Biochemist: The target is a DNA-binding helix-turn-helix protein from Christensenella, possibly just one domain of it: MDRSNELKHFIANRVRELLKTNNIKNQTALSQILGFGANFISNLVNERSLPSVDKLDALCRHFDLTLSDFFKDDFSGNKSAEMLLHLLLEKYQAEDITMIYDVLNTVDRNKIKTLFATYSDYHNKKG

The starting binder is a nanobody, numbered sequentially along its chain: QVQLVESGGGLVQAGGSLRLSCAASGFTVSSENMYWYRQAPGKEREWVAAIDSVGGNKEYADSVKGRFTISRDNAKNTVYLQMNSLKPEDTAVYYCYVDLDDDYWGQGTQVTVSA

Modelled complex:
């Protein structure tokens, strides 16, 4: 497989992951929201063409990603999730893990993110 | 303004050949990914071929691979579709397409392949 075809395949897979993760059902609507023609997303996911860098950047920014994020190995977070699970099992007892699960499962995601960001910022300033 | 004008369609017997042209204005064809689509009566418009701006890599729908060739002439700002070994199922209106800040389609050119 030549390098151009490998890159088309890689980009197609990453875009499909973004669609799935963000529950995007309408590729035409996403293409138009990005400011492009109706076939932009479909042509990427079907490996019909390579996107220009500026269009790929616009796609990434729509999902609050950098181009670096788009091309990194742990794009979907699967490796980070496995590392987190391993850390939890190593460092905490079953009752602690149950408590962590209950909080994460019931508290709004944005509030959890804010709490982690606030604590991380506070902790780093003490360094 | 961006404009695409297809030509070269017509009636041809099965096994024959046609060359479609797409004359572009308002943008440079070498700077954009260019596409051919087609629409048979009663069916949805379907992708046929693409040529990338960078490197000129070409892609084809499985139904036309080995029979159709997309190309471009940058000096004439024109994209071509060479259609060989035509079959009745290739009968359709053929459209040139570019994605810029919106969809840009030509008016289409009719290709009719008789048995």
């Amino acid at each position: 497989m030549d390098r151009s075809n490998e890159l088309k395949h890689f980009i197609a897979n990453r875009v499909r992951e973004l669609l799935k993760t963000n529950n995007i059902k309408n590729q035409t609507a996403l293409s138009q929201i990005l400011g492009f023609g109706a076939n932009f997303i479909s042509n990427l996911v079907n490996e019909r063409s390579l996107p220009s860098v500026d269009k790929l950047d616009a796609l990434c920014r729509h999902f609050d990603l950098t181009l670096s994020d788009f091309f990194k190995d742990d794009f979907s977070g699967n490796k980070s999730a496995e590392m987190l699970l391993h850390l939890l099992l190593e460092k905490y007892q079953a009752e602690d893990i149950t408590m962590i699960y209950d909080v994460l499962n019931t508290v709004d995601r944005n509030k959890i993110k804010t709490l982690f960001a606030t604590y991380s910022d506070y902790h780093n300033k003490k360094g | 303004q961006v404009q695409l004008v297809e030509s070269g369609g017509g009636l041809v017997q099965a096994g024959g050949s046609l060359r479609l042209s797409c004359a572009a204005s308002g943008f440079t064809v070498s700077s954009e990914n260019m596409y051919w689509y087609r629409q048979a009566p009663g069916k949805e418009r379907e992708w046929v071929a693409a040529i990338d701006s960078v490197g000129g890599n070409k892609e084809y729908a499985d139904s036309v691979k080995g029979r159709f060739t997309i190309s471009r002439d940058n000096a004439k700002n024109t994209v071509y579709l060479q259609m060989n070994s035509l079959k009745p199922e290739d009968t359709a209106v053929y459209y040139c397409y570019v994605d810029l800040d919106d969809d840009y389609w030509g008016q289409g050119t009719q290709v009719t392949v008789s048995a």

How does it sit?

Structural biologist: Every structure and effect on binding here comes from computation, not experiment. The binder's Asn33, Tyr35 and Asp52 gather around the target's Arg48–Leu50 loop, while its Asp52, Asn57 and Glu59 meet Lys8 on a target helix. Framework residues Tyr37 and Trp47 touch the target's Asn43 and Arg48, respectively. CDR3 covers the target's Phe36–Asn39 stretch and reaches its Lys55.

Biochemist: Would p.Tyr35Phe make a stronger or a weaker candidate?

Structural biologist: Weaker, the prediction says. This CDR1 ring still rests on the target's Asn43 and Ser49, but without its hydroxyl it cannot hydrogen-bond to Ser49, which probably explains the loss.

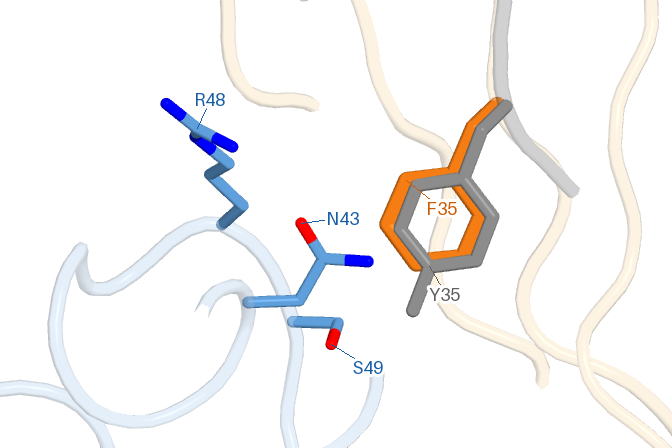
The p.Tyr35Phe swap beside target Asn43, Arg48 and Ser49, with the old side chain gray, the new orange and target residues blue. Each close-up shows one of several predicted models, with close polar atoms joined by dashes; a bond that most other predictions lack is treated as absent in the text.

Biochemist: Is p.Asn33Asp bad news for binding?

Structural biologist: Yes, very bad news in the model. Asn33, in CDR1, hydrogen-bonds to the target's Ser49 and Leu50 backbone, whereas the variant finds no reliable placement. Aspartate keeps the shape but lacks the amide's hydrogen-bond donor and adds charge, either of which could matter.

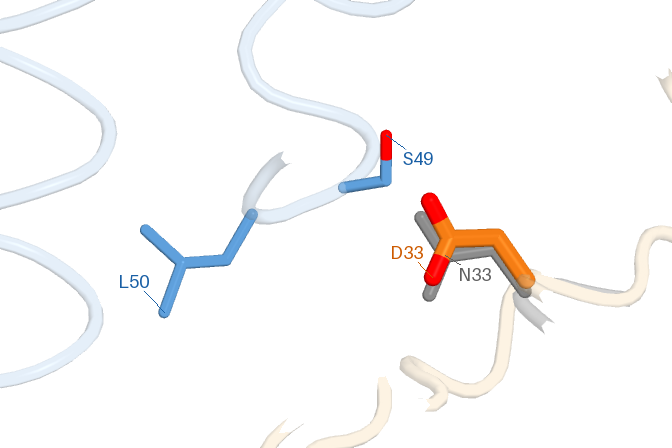
The p.Asn33Asp swap beside target Ser49 and Leu50.

Biochemist: Does p.Glu59Trp + p.Leu100Gln favour binding or disfavour it?

Structural biologist: It is predicted to disfavour it heavily. Glu59, in CDR2, forms a salt bridge with the target's Lys8 and lies against Arg48; Leu100, in CDR3, only grazes the target. The variant has no dependable pose. A bulky ring may suit that charged patch poorly, but the swaps' effects cannot be separated.

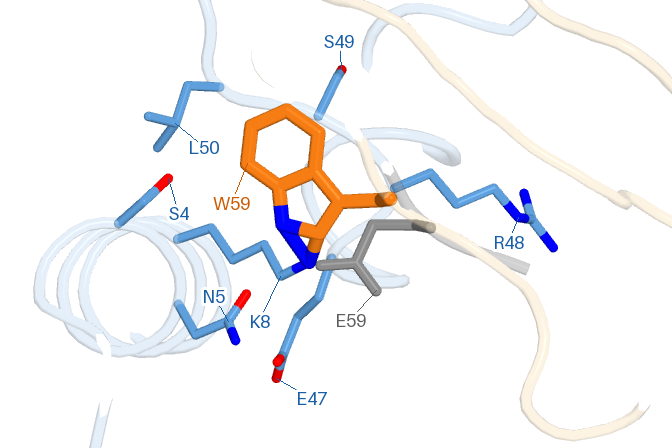
The p.Glu59Trp swap near target Lys8, Glu47 and Arg48.

Biochemist: Does p.Glu32Lys + p.Tyr97Phe weaken the interaction?

Structural biologist: Yes, the computed interaction weakens sharply, and the placement becomes uncertain. The binder's Glu32 has no stable contact to lose, while Tyr97, in CDR3, hydrogen-bonds to the target's Asn39. The charge reversal, the missing hydroxyl or both could be responsible.

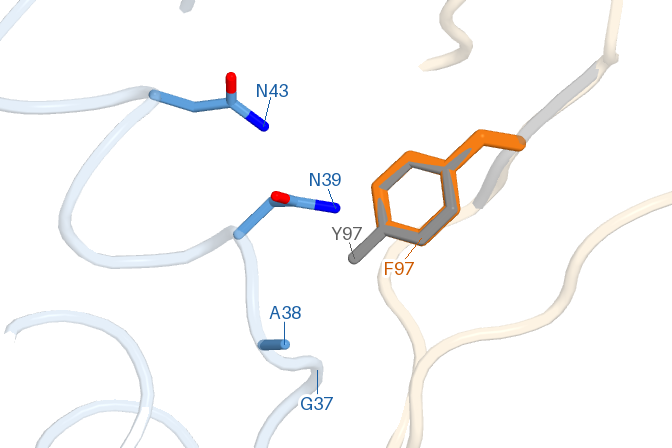
The p.Tyr97Phe swap, overlaid on the earlier design's pose, near target Ala38, Asn39 and Asn43.

Biochemist: True or false: p.Lys58Ile would cost some binding.

Structural biologist: True, some predicted binding is lost. Neither side chain at this CDR2 position holds a contact with the target, so the contacts don't explain it.

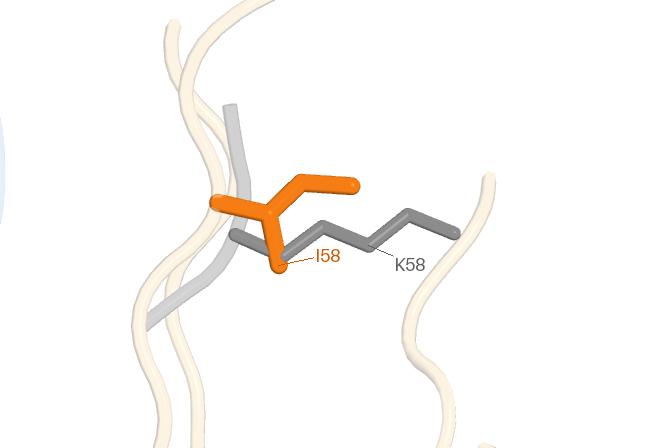
The p.Lys58Ile swap, with no target residue near enough to draw.

Biochemist: Is p.Tyr35Leu a stronger or a weaker candidate?

Structural biologist: Much weaker, by prediction, with no convincing pose. Leucine gives up both the hydroxyl and the flat ring lying against the target's Asn43 and Ser49. Since phenylalanine costs less, the ring itself seems to matter.

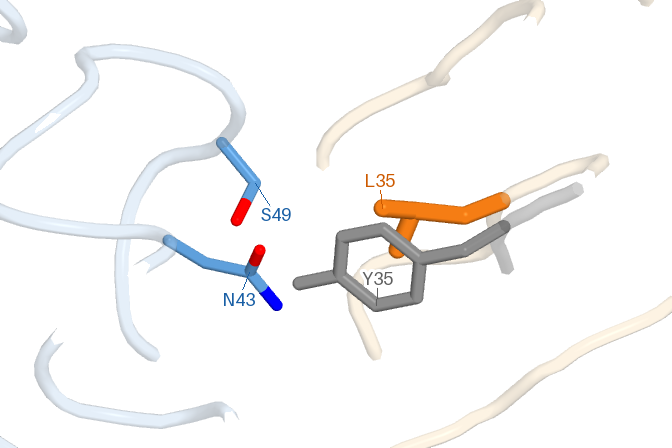
The p.Tyr35Leu swap beside target Asn43 and Ser49.

Biochemist: Is p.Asp52Gln bad news?

Structural biologist: Yes, binding is expected to fall. Glutamine at this CDR2 position keeps the hydrogen bond to the target's Leu50 backbone and leans on Leu50 instead of Ser49. Being neutral, it loses the salt bridge to Lys8, the likely cost.

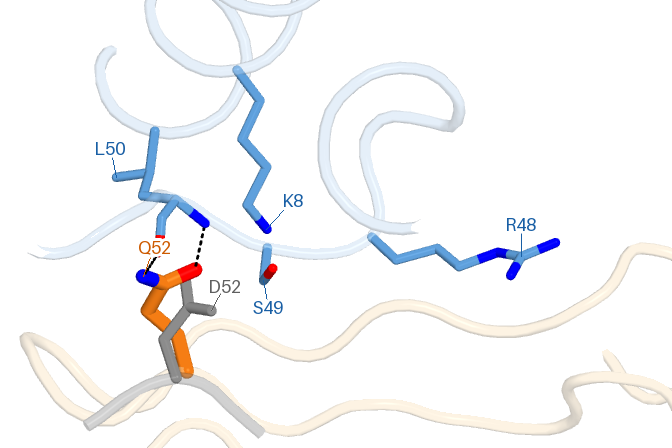
The p.Asp52Gln swap near target Lys8, Ser49 and Leu50.

Biochemist: Does p.Glu59Leu favour or disfavour binding?

Structural biologist: It strongly disfavours it in the model, leaving no trustworthy pose. Glutamate sits between the target's charged Lys8 and Arg48, where a greasy side chain unable to hydrogen-bond is presumably a poor fit.

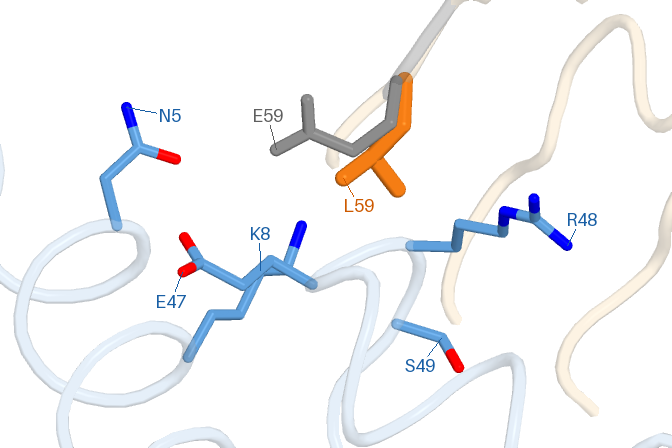
The p.Glu59Leu swap, overlaid on the earlier design's pose, near target Lys8, Glu47 and Arg48.

Biochemist: Does p.Glu59His + p.Tyr97Asn weaken the interaction?

Structural biologist: Yes, the modelled interaction weakens. His59 offers the target's Lys8 a hydrogen bond in place of a salt bridge, and the short Asn97 scarcely reaches Asn39. The binder's Asp52 also loses its bridge to Lys8. New links, from the binder's Glu32, Tyr35 and Asp99 to the target's Lys55, Asn43 and Phe40 backbone respectively, evidently don't compensate. Neither swap can be singled out, and the starting design remains the incumbent.

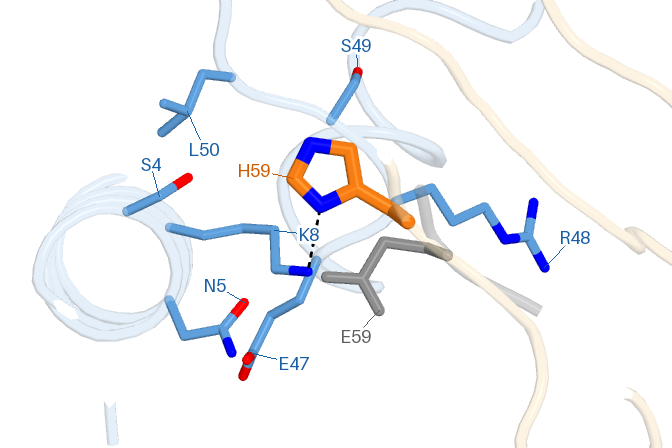
The p.Glu59His swap near target Lys8, Glu47 and Arg48.

Biochemist: True or false: p.Tyr35Phe + p.Asp102Gly would cost some binding.

Structural biologist: False; it gains predicted binding and becomes the incumbent, with both swaps carried forward. Phe35 still rests on the target's Asn43 and Ser49, though the binder loses hydrogen bonds from positions 33 and 35 to Ser49 and from Tyr97 to Asn39. In CDR3, Asp102 only brushes the target's Gly37, and glycine brushes Gly35 through Gly37.

Because p.Tyr35Phe alone fares worse, the gain appears to depend on Gly102, at least in this pairing. Shedding a charge or freeing the backbone might help, but such faint contacts don't settle why.

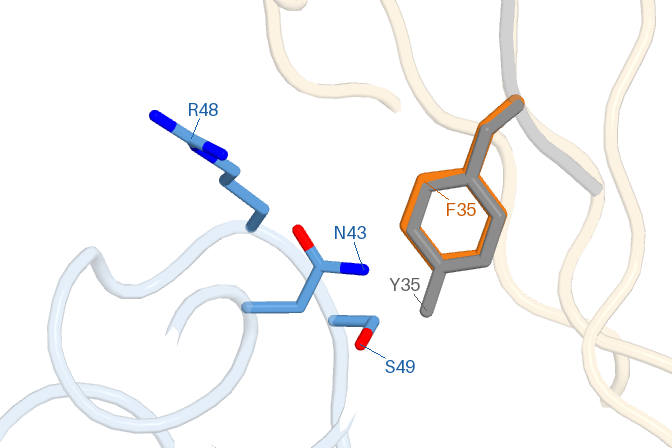
The p.Tyr35Phe swap beside target Asn43, Arg48 and Ser49.

Biochemist: Does p.Ala50Gly make that incumbent stronger or weaker?

Structural biologist: Neither; the predictions are about equivalent, so the incumbent stays. This CDR2 methyl group only skims the target's Arg48. That touch disappears, as does the packing of the binder's Asp52 on the target's Ser49, apparently at little cost.

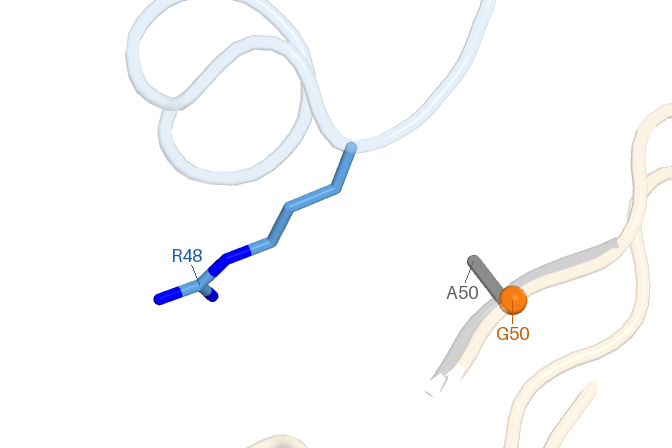
The p.Ala50Gly swap beside target Arg48.

Biochemist: Is p.Asn57His + p.Leu100Tyr bad news?

Structural biologist: Yes, the computed binding drops. In CDR2, Asn57 hydrogen-bonds to the target's Lys8, whereas histidine bonds to and rests on Ser4. Tyr100 just grazes the target's Lys55, losing leucine's light touch on Phe36. Letting go of Lys8 may hurt, but either swap could contribute.

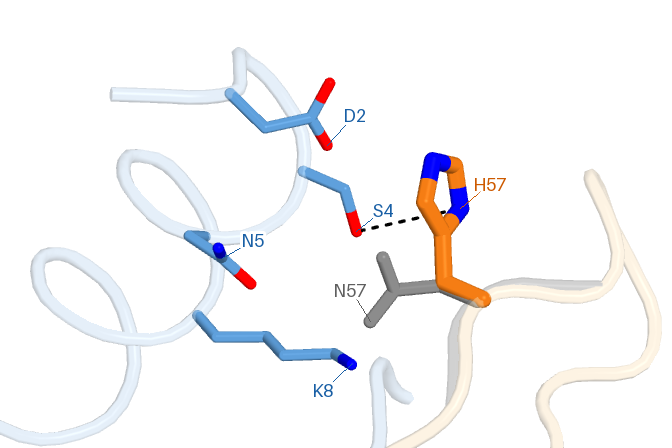
The p.Asn57His swap near target Ser4, Asn5 and Lys8.

Biochemist: Does p.Glu59Thr favour or disfavour binding?

Structural biologist: It favours it, by prediction, and this variant becomes the incumbent. Threonine gives up the salt bridge to the target's Lys8, but stays against Arg48 and hydrogen-bonds to its backbone. The binder's Tyr37 gains packing on the target's Asn39, while Asp52 leaves Ser49.

So position 59 need not be charged. A small polar group that reaches the backbone seems to suit it, something leucine cannot offer and the larger histidine does not achieve. The binder's Asp52 still pairs with Lys8.

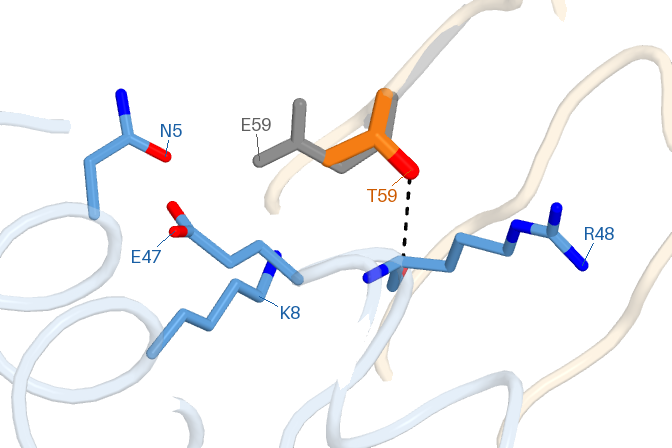
The p.Glu59Thr swap near target Lys8, Glu47 and Arg48.

Biochemist: Does p.Asp52Gly + p.Asp103Tyr weaken the interaction?

Structural biologist: Yes, severely in the model, and no pose is credible. Glycine removes the carboxylate that pairs with the target's Lys8. Tyrosine replaces a compact CDR3 residue that fits against the target's Gly37 and Ala38 and hydrogen-bonds to the Ala38 backbone. Both changes are plausible causes.

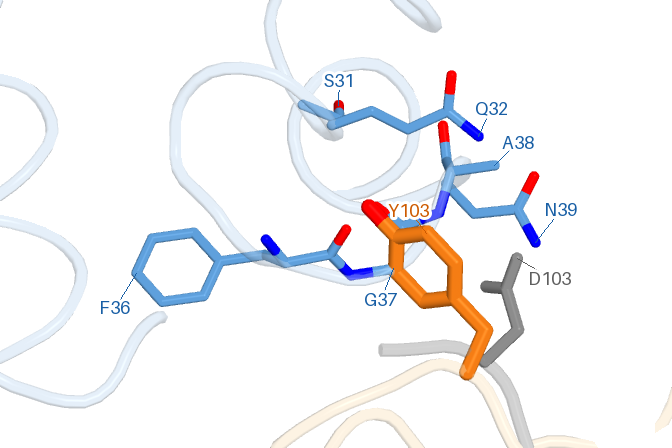
The p.Asp103Tyr swap, overlaid on the earlier design's pose, near target Gly37, Ala38 and Asn39.

Biochemist: True or false: p.Asn33Trp would cost some binding.

Structural biologist: True, much predicted binding is lost. Tryptophan keeps the contact with the target's Ser49 and the hydrogen bond to the Leu50 backbone, and adds packing on Leu50. But the binder's Asp52 loses its links to Lys8 and Leu50, and Tyr37 loses its hydrogen bond to the target's Asn39. A new bond from the binder's Asn57 to the target's Ser4 seems a poor exchange. The large ring probably disturbs its neighbours.

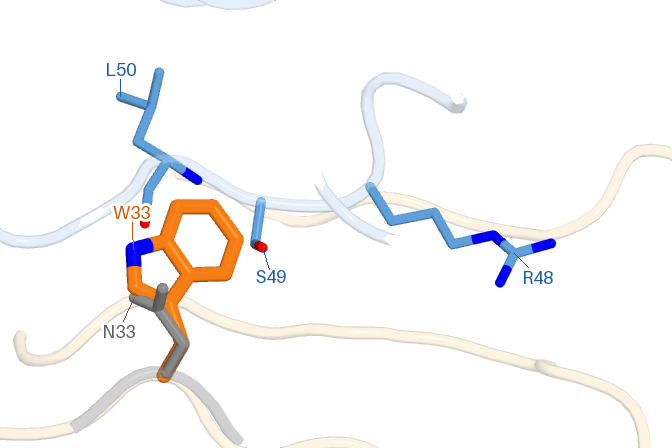
The p.Asn33Trp swap beside target Arg48, Ser49 and Leu50.

Biochemist: Which design comes out best overall?

Structural biologist: The one carrying p.Tyr35Phe + p.Glu59Thr + p.Asp102Gly. It is predicted to bind far better than the start, with moderate confidence in the interface. Its sequence is: QVQLVESGGGLVQAGGSLRLSCAASGFTVSSENMFWYRQAPGKEREWVAAIDSVGGNKTYADSVKGRFTISRDNAKNTVYLQMNSLKPEDTAVYYCYVDLDGDYWGQGTQVTVSA

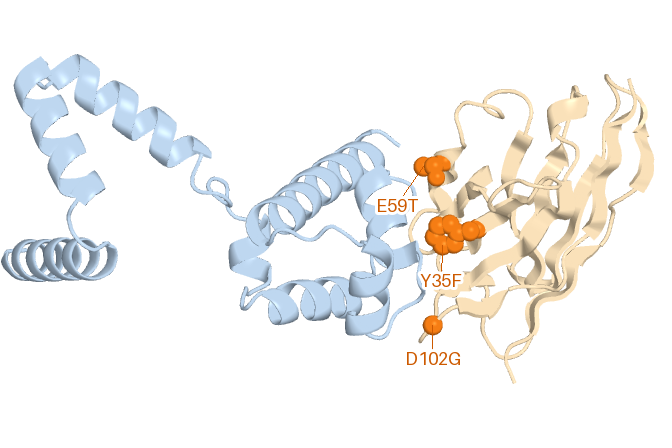
The whole final complex, with the target pale blue, the binder pale orange and side chains differing from the start as orange spheres.

Biochemist: What does this target want from a binder?

Structural biologist: Against the target's Arg48–Leu50 loop, the predictions favour a small neutral amide at binder position 33, an aromatic ring at 35 and a small hydroxyl side chain at 59. For the target's Lys8, they favour keeping the binder's Asp52 as a salt-bridge partner, with Asn57 hydrogen-bonding alongside.

In CDR3, they favour Gly102, seen only together with Phe35. The best model also has the binder's Asp99 and Asp103 bonding to the target's Gly37 and Ala38 backbone, Asp99 pairing with Lys55, and Tyr37, Trp47 and Tyr97 resting on the target, though none of these is varied alone.

They argue against negative charge or bulk at binder position 33, leucine at 35 or 59, isoleucine at 58, and changes that break the bridge between the binder's Asp52 and the target's Lys8.